Antibody Fv designs against an Arsenophonus fimbrial assembly protein

Target, the fimbrial assembly protein or possibly one domain of it: MLVGLLIGCTSINKDVDIAIVTRTQLGIAYLSGGNYPAASYHFKKIMLAEPNNGIANLGMAVMMRQQKQPELALKYFKVAMRSSAINNTSMRYYYLDFLCSENIS

Starting heavy (HC) and light (LC) chains, each numbered sequentially: VH: EVQLQQSGAELVRPGASVKLSCTASGFTPIYDFFHWVKQRPEQGLEWIGRIYPRSGDIRYAPKFQDKATITADTSSNTAYLQLSSLTSEDTAVYYCTRYALGFLSRTFYWGQGTTLTVSS VL: DIQMTQTTSSLSASLGDRVTISCRASQDIKPLLNWYQQKPDGTVKLLIYYASKLESGVPSRFSGSGSGTDYSLTISNLEQEDIATYFCQQFLGMRWTFGGGTKVEIK

Every structure and effect described here comes from computer prediction, with nothing measured.

Design 1. Would HC R54G strengthen the starting design's grip on the target? Prediction: No, binding stays roughly where it was. Arg54 in HC CDR2 lies against target Ala85 and hydrogen-bonds to its backbone, whereas glycine makes no lasting contact. That attachment appears dispensable. The starting design remains the running best.

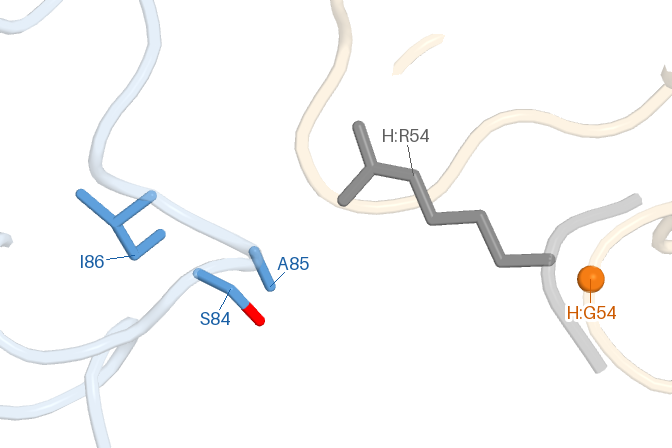
HC R54G near target Ser84, Ala85 and Ile86, with the old side chain gray, the new one orange and target residues blue. Dashes in these pictures mark polar contacts in a single prediction; the description keeps to bonds found in a majority of the models.

Design 2. If the HC Y52K+Y99Q+L101N and LC K53N variant were made, would it lose grip? Prediction: Yes, its grip would loosen. HC Tyr52 gives up target Val16, HC Tyr99 its hydrogen bond to target Gln25, and LC Lys53 its bond to the backbone of target Ser32. HC Leu101 covers target Thr24 and Ile28, but asparagine only grazes target Asn88, and the binder shifts. Swapping aromatic and hydrophobic groups for polar ones plausibly costs buried surface, though no single mutation can be blamed.

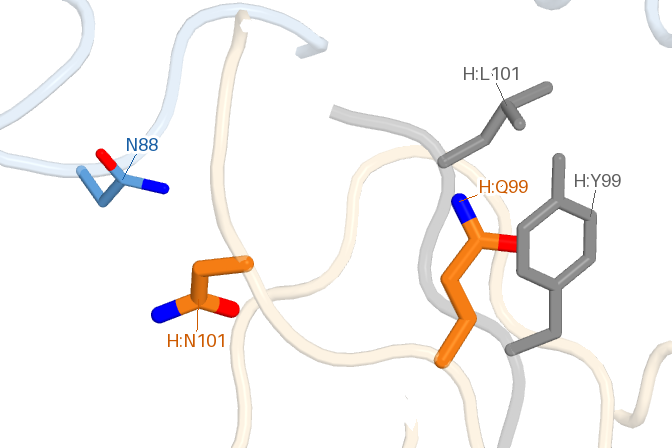
HC L101N+Y99Q near target Asn88, with the old binder overlaid on the new pose.

Design 3. Should I expect LC L32T to boost binding? Prediction: No, expect no real change. Leu32 in LC CDR1 touches target Gln25 and Leu26, while the shorter threonine keeps only Gln25. As the binder shifts, HC Phe103 reaches target Tyr94 and HC Leu104 reaches target Ser32, perhaps offsetting the loss. Leucine stays.

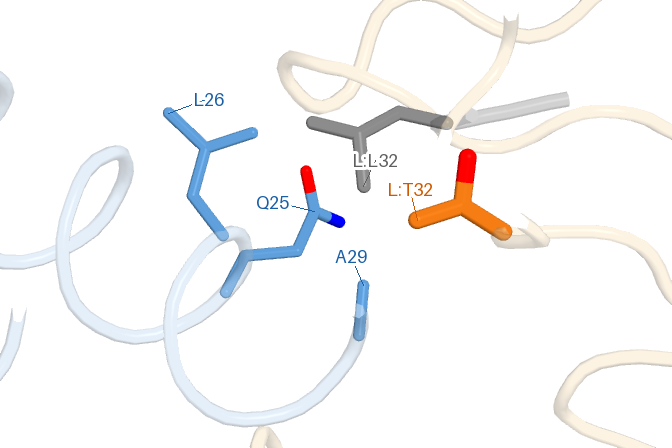
LC L32T beside target Gln25, Leu26 and Ala29.

Design 4. Can the HC Y31W+L104K and LC P31K variant out-bind the running best? Prediction: No, it ties. Where HC Tyr31 meets only target Ile55, the larger tryptophan also spans Ile28, Leu58, Gly59 and Val62. However, lysine at HC 104 abandons leucine's contacts with target Met91 and Tyr94, and LC Lys31 loses proline's faint touch on target Ala29. In the shifted pose, HC Phe103 leaves target Ile28 and Leu31, and HC Tyr99 trades its bond to target Gln25 for the Ala29 backbone. Gains and losses may cancel, and nothing is kept.

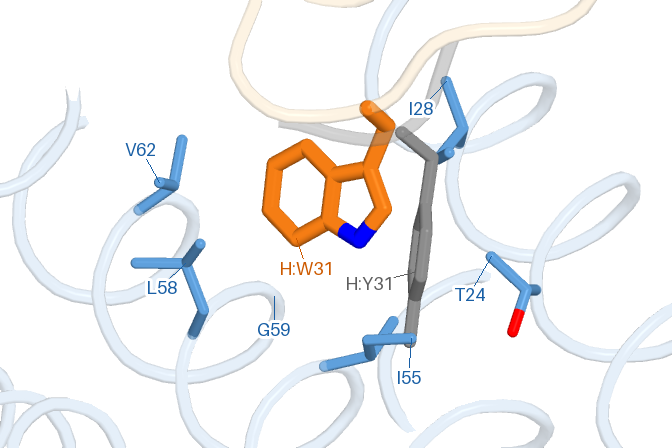
HC Y31W with target Thr24, Ile28, Ile55, Leu58, Gly59 and Val62, the old binder superimposed on the new pose.

Design 5. Would the HC F27L+Y31H+R54P and LC G93L variant be preferred over the running best? Prediction: No, the running best binds better. HC His31 rests on target Val21 instead of Ile55, HC Pro54 lets go of target Ala85, and HC 27 remains marginal. LC Leu93 loses glycine's backbone hydrogen bond to target Gln25 and only brushes Thr22. Since design 1 tolerates losing Arg54, the cost may lie in the other mutations or in proline's rigidity.

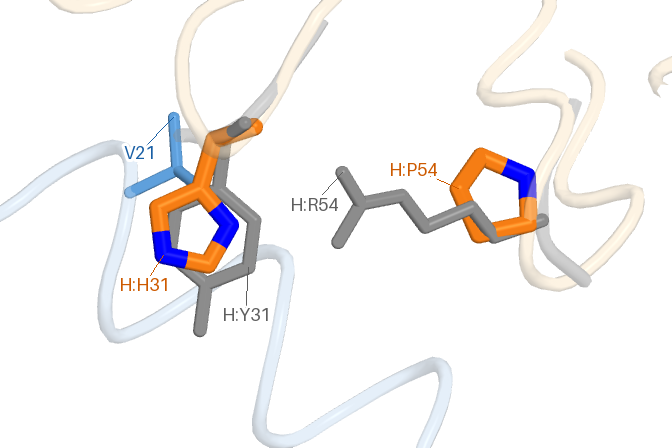
HC Y31H+R54P near target Val21, with the old binder overlaid on the new pose.

Design 6. Can HC I30T be regarded as beneficial for engaging the target? Prediction: Yes, it is beneficial. Ile30 in HC CDR1 contacts target Ile55, Ile86 and Met91, and the smaller, more polar threonine retains the first two. HC Phe103 exchanges target Ile28 for Tyr94, while HC Tyr31 leaves target Ile55. These contacts do not clearly explain the gain. This design becomes the running best.

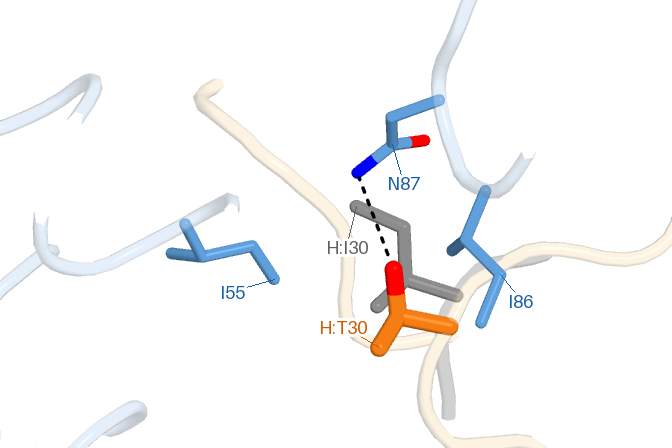
HC I30T beside target Ile55, Ile86 and Asn87, the old binder superimposed on the new pose.

Design 7. Would HC L101I strengthen the binder's grip? Prediction: No, it weakens the grip. Leu101 in HC CDR3 now sits against target Thr24 and Gln25, whereas isoleucine merely skims these, Val21 and Ile28. LC Gly93 also loses its bond to target Gln25, and LC Tyr50 leaves target Ser32. Isoleucine branches closer to the backbone, which may fit this helix face less well in the present setting.

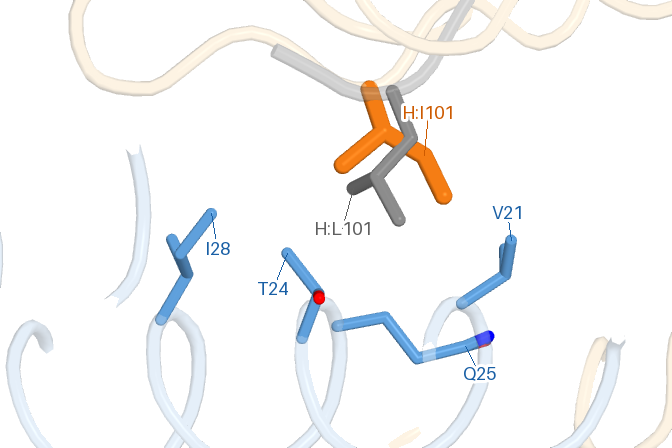
HC L101I facing target Val21, Thr24, Gln25 and Ile28.

Design 8. If the HC R50K+G56I and LC K30Y variant were made, would it lose grip? Prediction: Yes, its grip would loosen greatly. LC Tyr30 touches target Leu26 as lysine does, HC Lys50 loses only a faint contact with target Ile18, and HC 56 has no stable contact either way. Nearby, LC Pro31 and LC Leu32 slip off target Tyr30 and Leu26, respectively. These changes hardly account for so large a drop. Replacing a flexible glycine might strain HC CDR2, but that mutation is not tested alone.

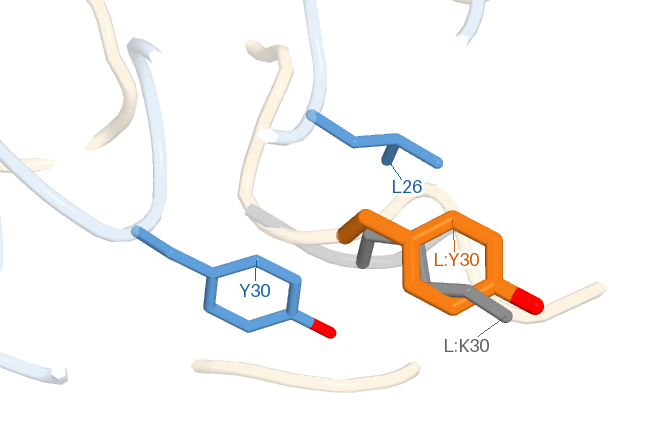
LC K30Y beside target Leu26 and Tyr30.

Design 9. Should I expect HC D57S to boost binding? Prediction: No, expect a decline. Asp57 in HC CDR2 only grazes target Ile18 here, and serine grazes Ile18 and Lys14. Elsewhere, LC Tyr50 leaves target Ser32 and HC Phe103 regains target Ile28. The contacts offer little explanation, though aspartate may help shape the loop.

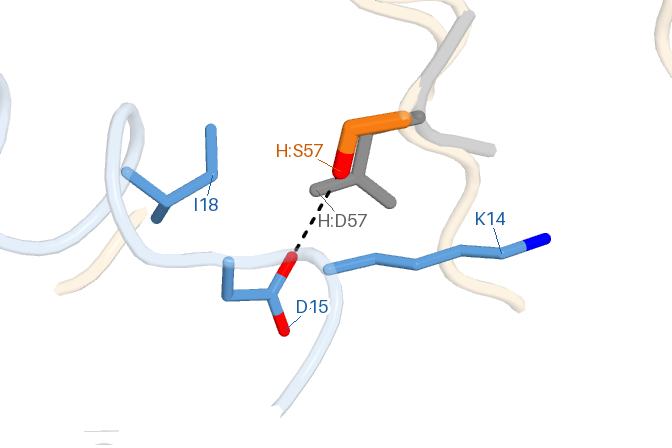
HC D57S near target Lys14, Asp15 and Ile18.

Design 10. Can the HC S55N+L101I+F103L and LC M94L variant out-bind the running best? Prediction: Yes, it can. HC Asn55 turns serine's fleeting contact into a hydrogen bond to the backbone of target Lys14. LC Leu94 extends methionine's hold on target Val21 to Val16 and Ile18. HC Leu103 keeps target Leu31, Leu58 and Val62, trading Gly59 and Tyr94 for Ile28, while HC Ile101 makes only light contacts. Because L101I alone is unfavorable, the gain probably comes from its companions or the combination. All four mutations enter the running best.

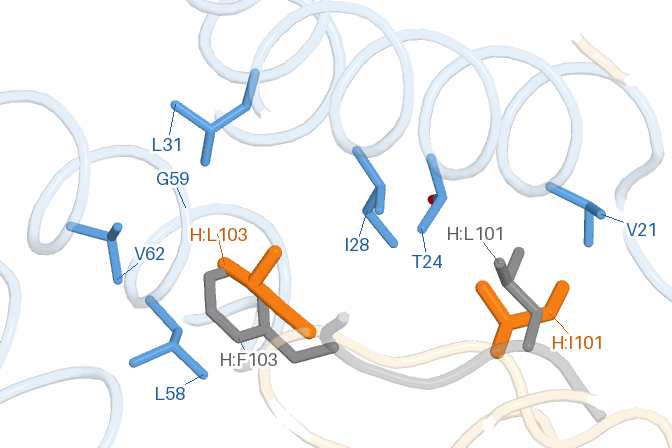
HC F103L+L101I among target Val21, Thr24, Ile28, Leu31, Leu58, Gly59 and Val62.

Design 11. Would the HC P29F+D57N+S105T and LC G93D variant be preferred over the running best? Prediction: No, the running best binds better. HC Asp57 now lies against target Asp15 and Val16 and hydrogen-bonds to the Val16 backbone. Asparagine removes the like-charge pairing with Asp15 but loses those contacts too. LC Asp93 forfeits the backbone bond to target Gln25, and HC Phe29 and Thr105 lose faint touches on target Ala85 and Asn88. The missing hydrogen bonds may outweigh any relief of repulsion.

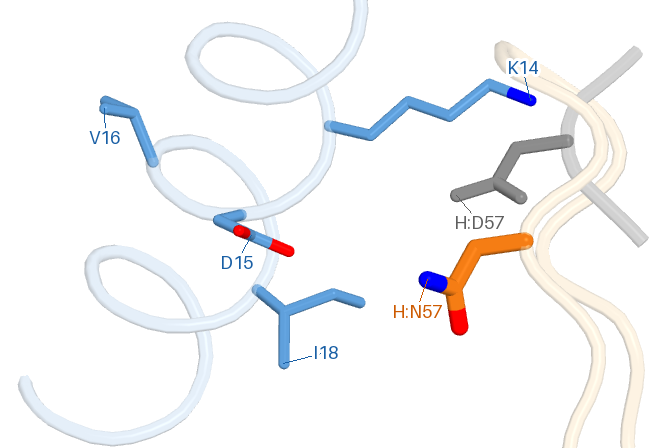
HC D57N near target Lys14, Asp15, Val16 and Ile18.

Design 12. Can HC G102R+S105K with LC G93F be regarded as beneficial? Prediction: Yes, the combination is beneficial. HC Lys105, much longer than serine, reaches a hydrogen bond with target Ser90. LC Phe93 exchanges the backbone bond to target Gln25 for ring contacts with Ile18 and Thr22, while HC Tyr99 and Ile101 settle against Gln25. HC Arg102, like glycine, hardly meets target Ile28. The new contacts could explain the gain, and all three mutations join the running best.

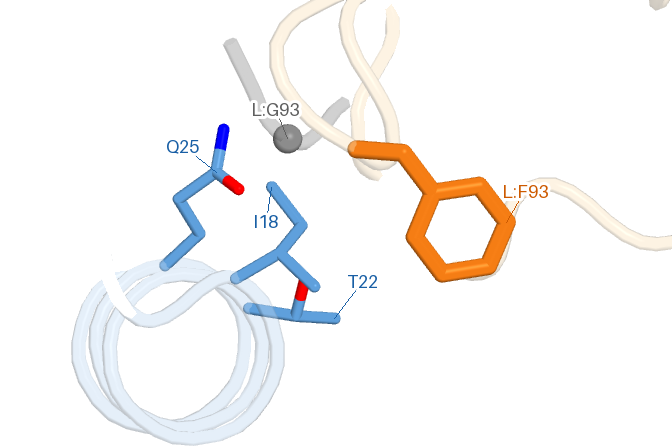
LC G93F beside target Ile18, Thr22 and Gln25.

Design 13. Would the reversion LC F93G strengthen the grip? Prediction: No, binding stays about the same. Glycine gives up target Ile18 and Thr22 but recovers the backbone bond to Gln25. The two arrangements seem interchangeable, suggesting that design 12 owes its gain mainly to the HC mutations. Phe93 stays.

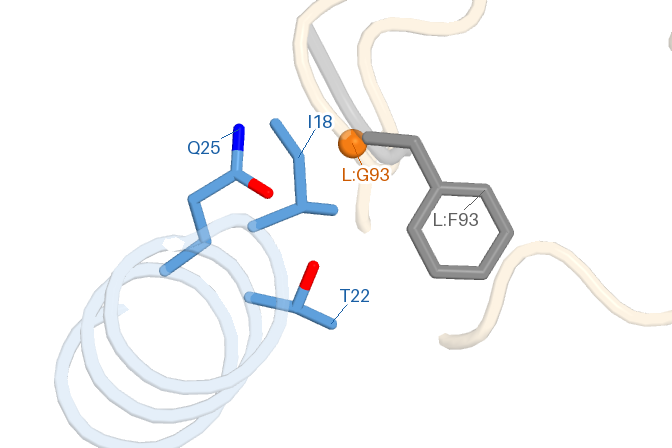
LC F93G beside target Ile18, Thr22 and Gln25.

Design 14. If the HC R102W variant were made, would it lose grip? Prediction: Yes, its grip would loosen. Unlike the scarcely engaged arginine, tryptophan nestles against target Leu58, Ile86 and Met91. Yet HC Lys105 loses its hydrogen bond to target Ser90. The bulky ring may disturb HC CDR3 more than its hydrophobic contacts repay.

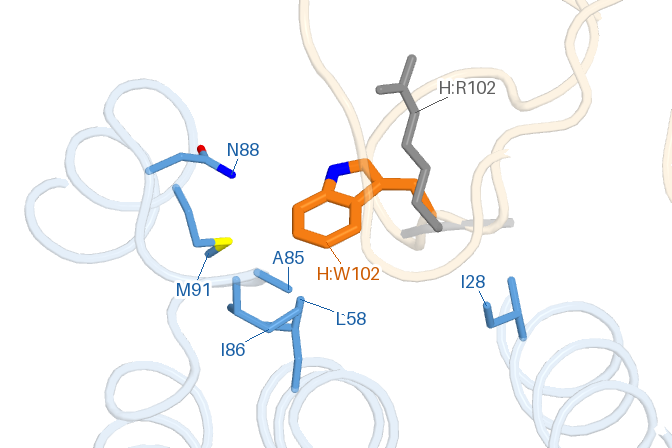
HC R102W among target Ile28, Leu58, Ala85, Ile86, Asn88 and Met91.

Design 15. Should I expect HC N55D+D57R+Y99I with LC Y50R to boost binding? Prediction: No, expect a steep decline. The mutations replace HC Asn55 and Asp57, which bond to the backbone of the target's Lys14–Val16 loop, HC Tyr99, which bonds to target Gln25, and LC Tyr50, which covers target Ile28 and Ala29. The variant cannot be placed reliably on the target, so its contacts are unknown. Disturbing several anchors at once is a plausible cause.

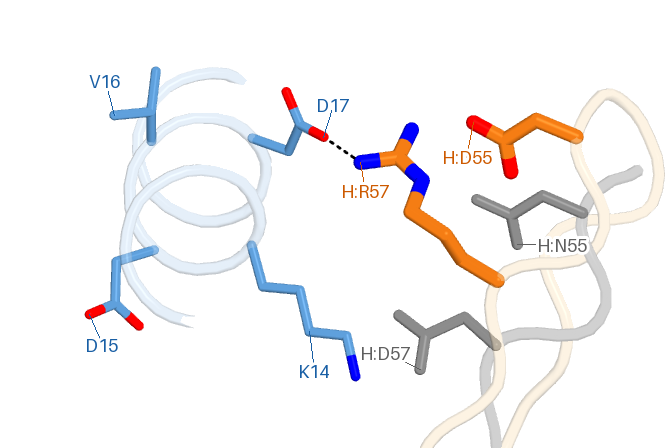
HC D57R+N55D near target Lys14, Asp15, Val16 and Asp17.

Design 12 is the best overall, with a confidently modelled interface and far better predicted binding than the start. It carries HC I30T+S55N+L101I+G102R+F103L+S105K and LC G93F+M94L.

Final sequence: VH: EVQLQQSGAELVRPGASVKLSCTASGFTPTYDFFHWVKQRPEQGLEWIGRIYPRNGDIRYAPKFQDKATITADTSSNTAYLQLSSLTSEDTAVYYCTRYAIRLLKRTFYWGQGTTLTVSS VL: DIQMTQTTSSLSASLGDRVTISCRASQDIKPLLNWYQQKPDGTVKLLIYYASKLESGVPSRFSGSGSGTDYSLTISNLEQEDIATYFCQQFLFLRWTFGGGTKVEIK

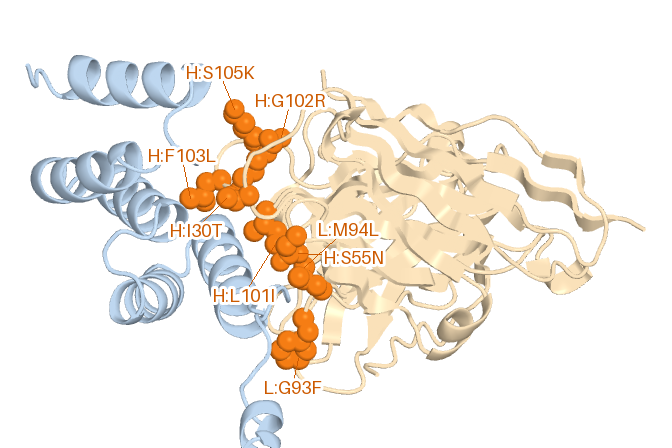
The whole final complex, with the target pale blue, the binder pale orange and side chains that differ from the start as orange spheres.

What does this target want from a binder? The predictions favor hydrophobic cover and well-placed hydrogen bonds along its Ile18–Ser32 helix. Target Gln25 is central, bonding to HC Tyr99 and the backbone of LC Phe91. Around it, LC Tyr50 covers target Ile28 and Ala29, and LC Leu94 covers target Val21. Leucines at HC 103 and 104 suit the nonpolar surface of target Ile28, Leu58, Met91 and Tyr94. At the edges, the favored design uses polar side chains: HC Asn55 and Asp57 for the target's Lys14–Val16 backbone, HC Arg59 for a salt bridge to target Asp15, and HC Lys105 for target Ser90. Several of these are seen only in combination, so their individual worth is uncertain.

Single mutations favor threonine over isoleucine at HC 30 and leave latitude at HC 54, LC 32 and, between glycine and phenylalanine, LC 93. The predictions argue against serine at HC 57, tryptophan at HC 102, isoleucine at HC 101 as a lone change, and replacing several anchoring residues together.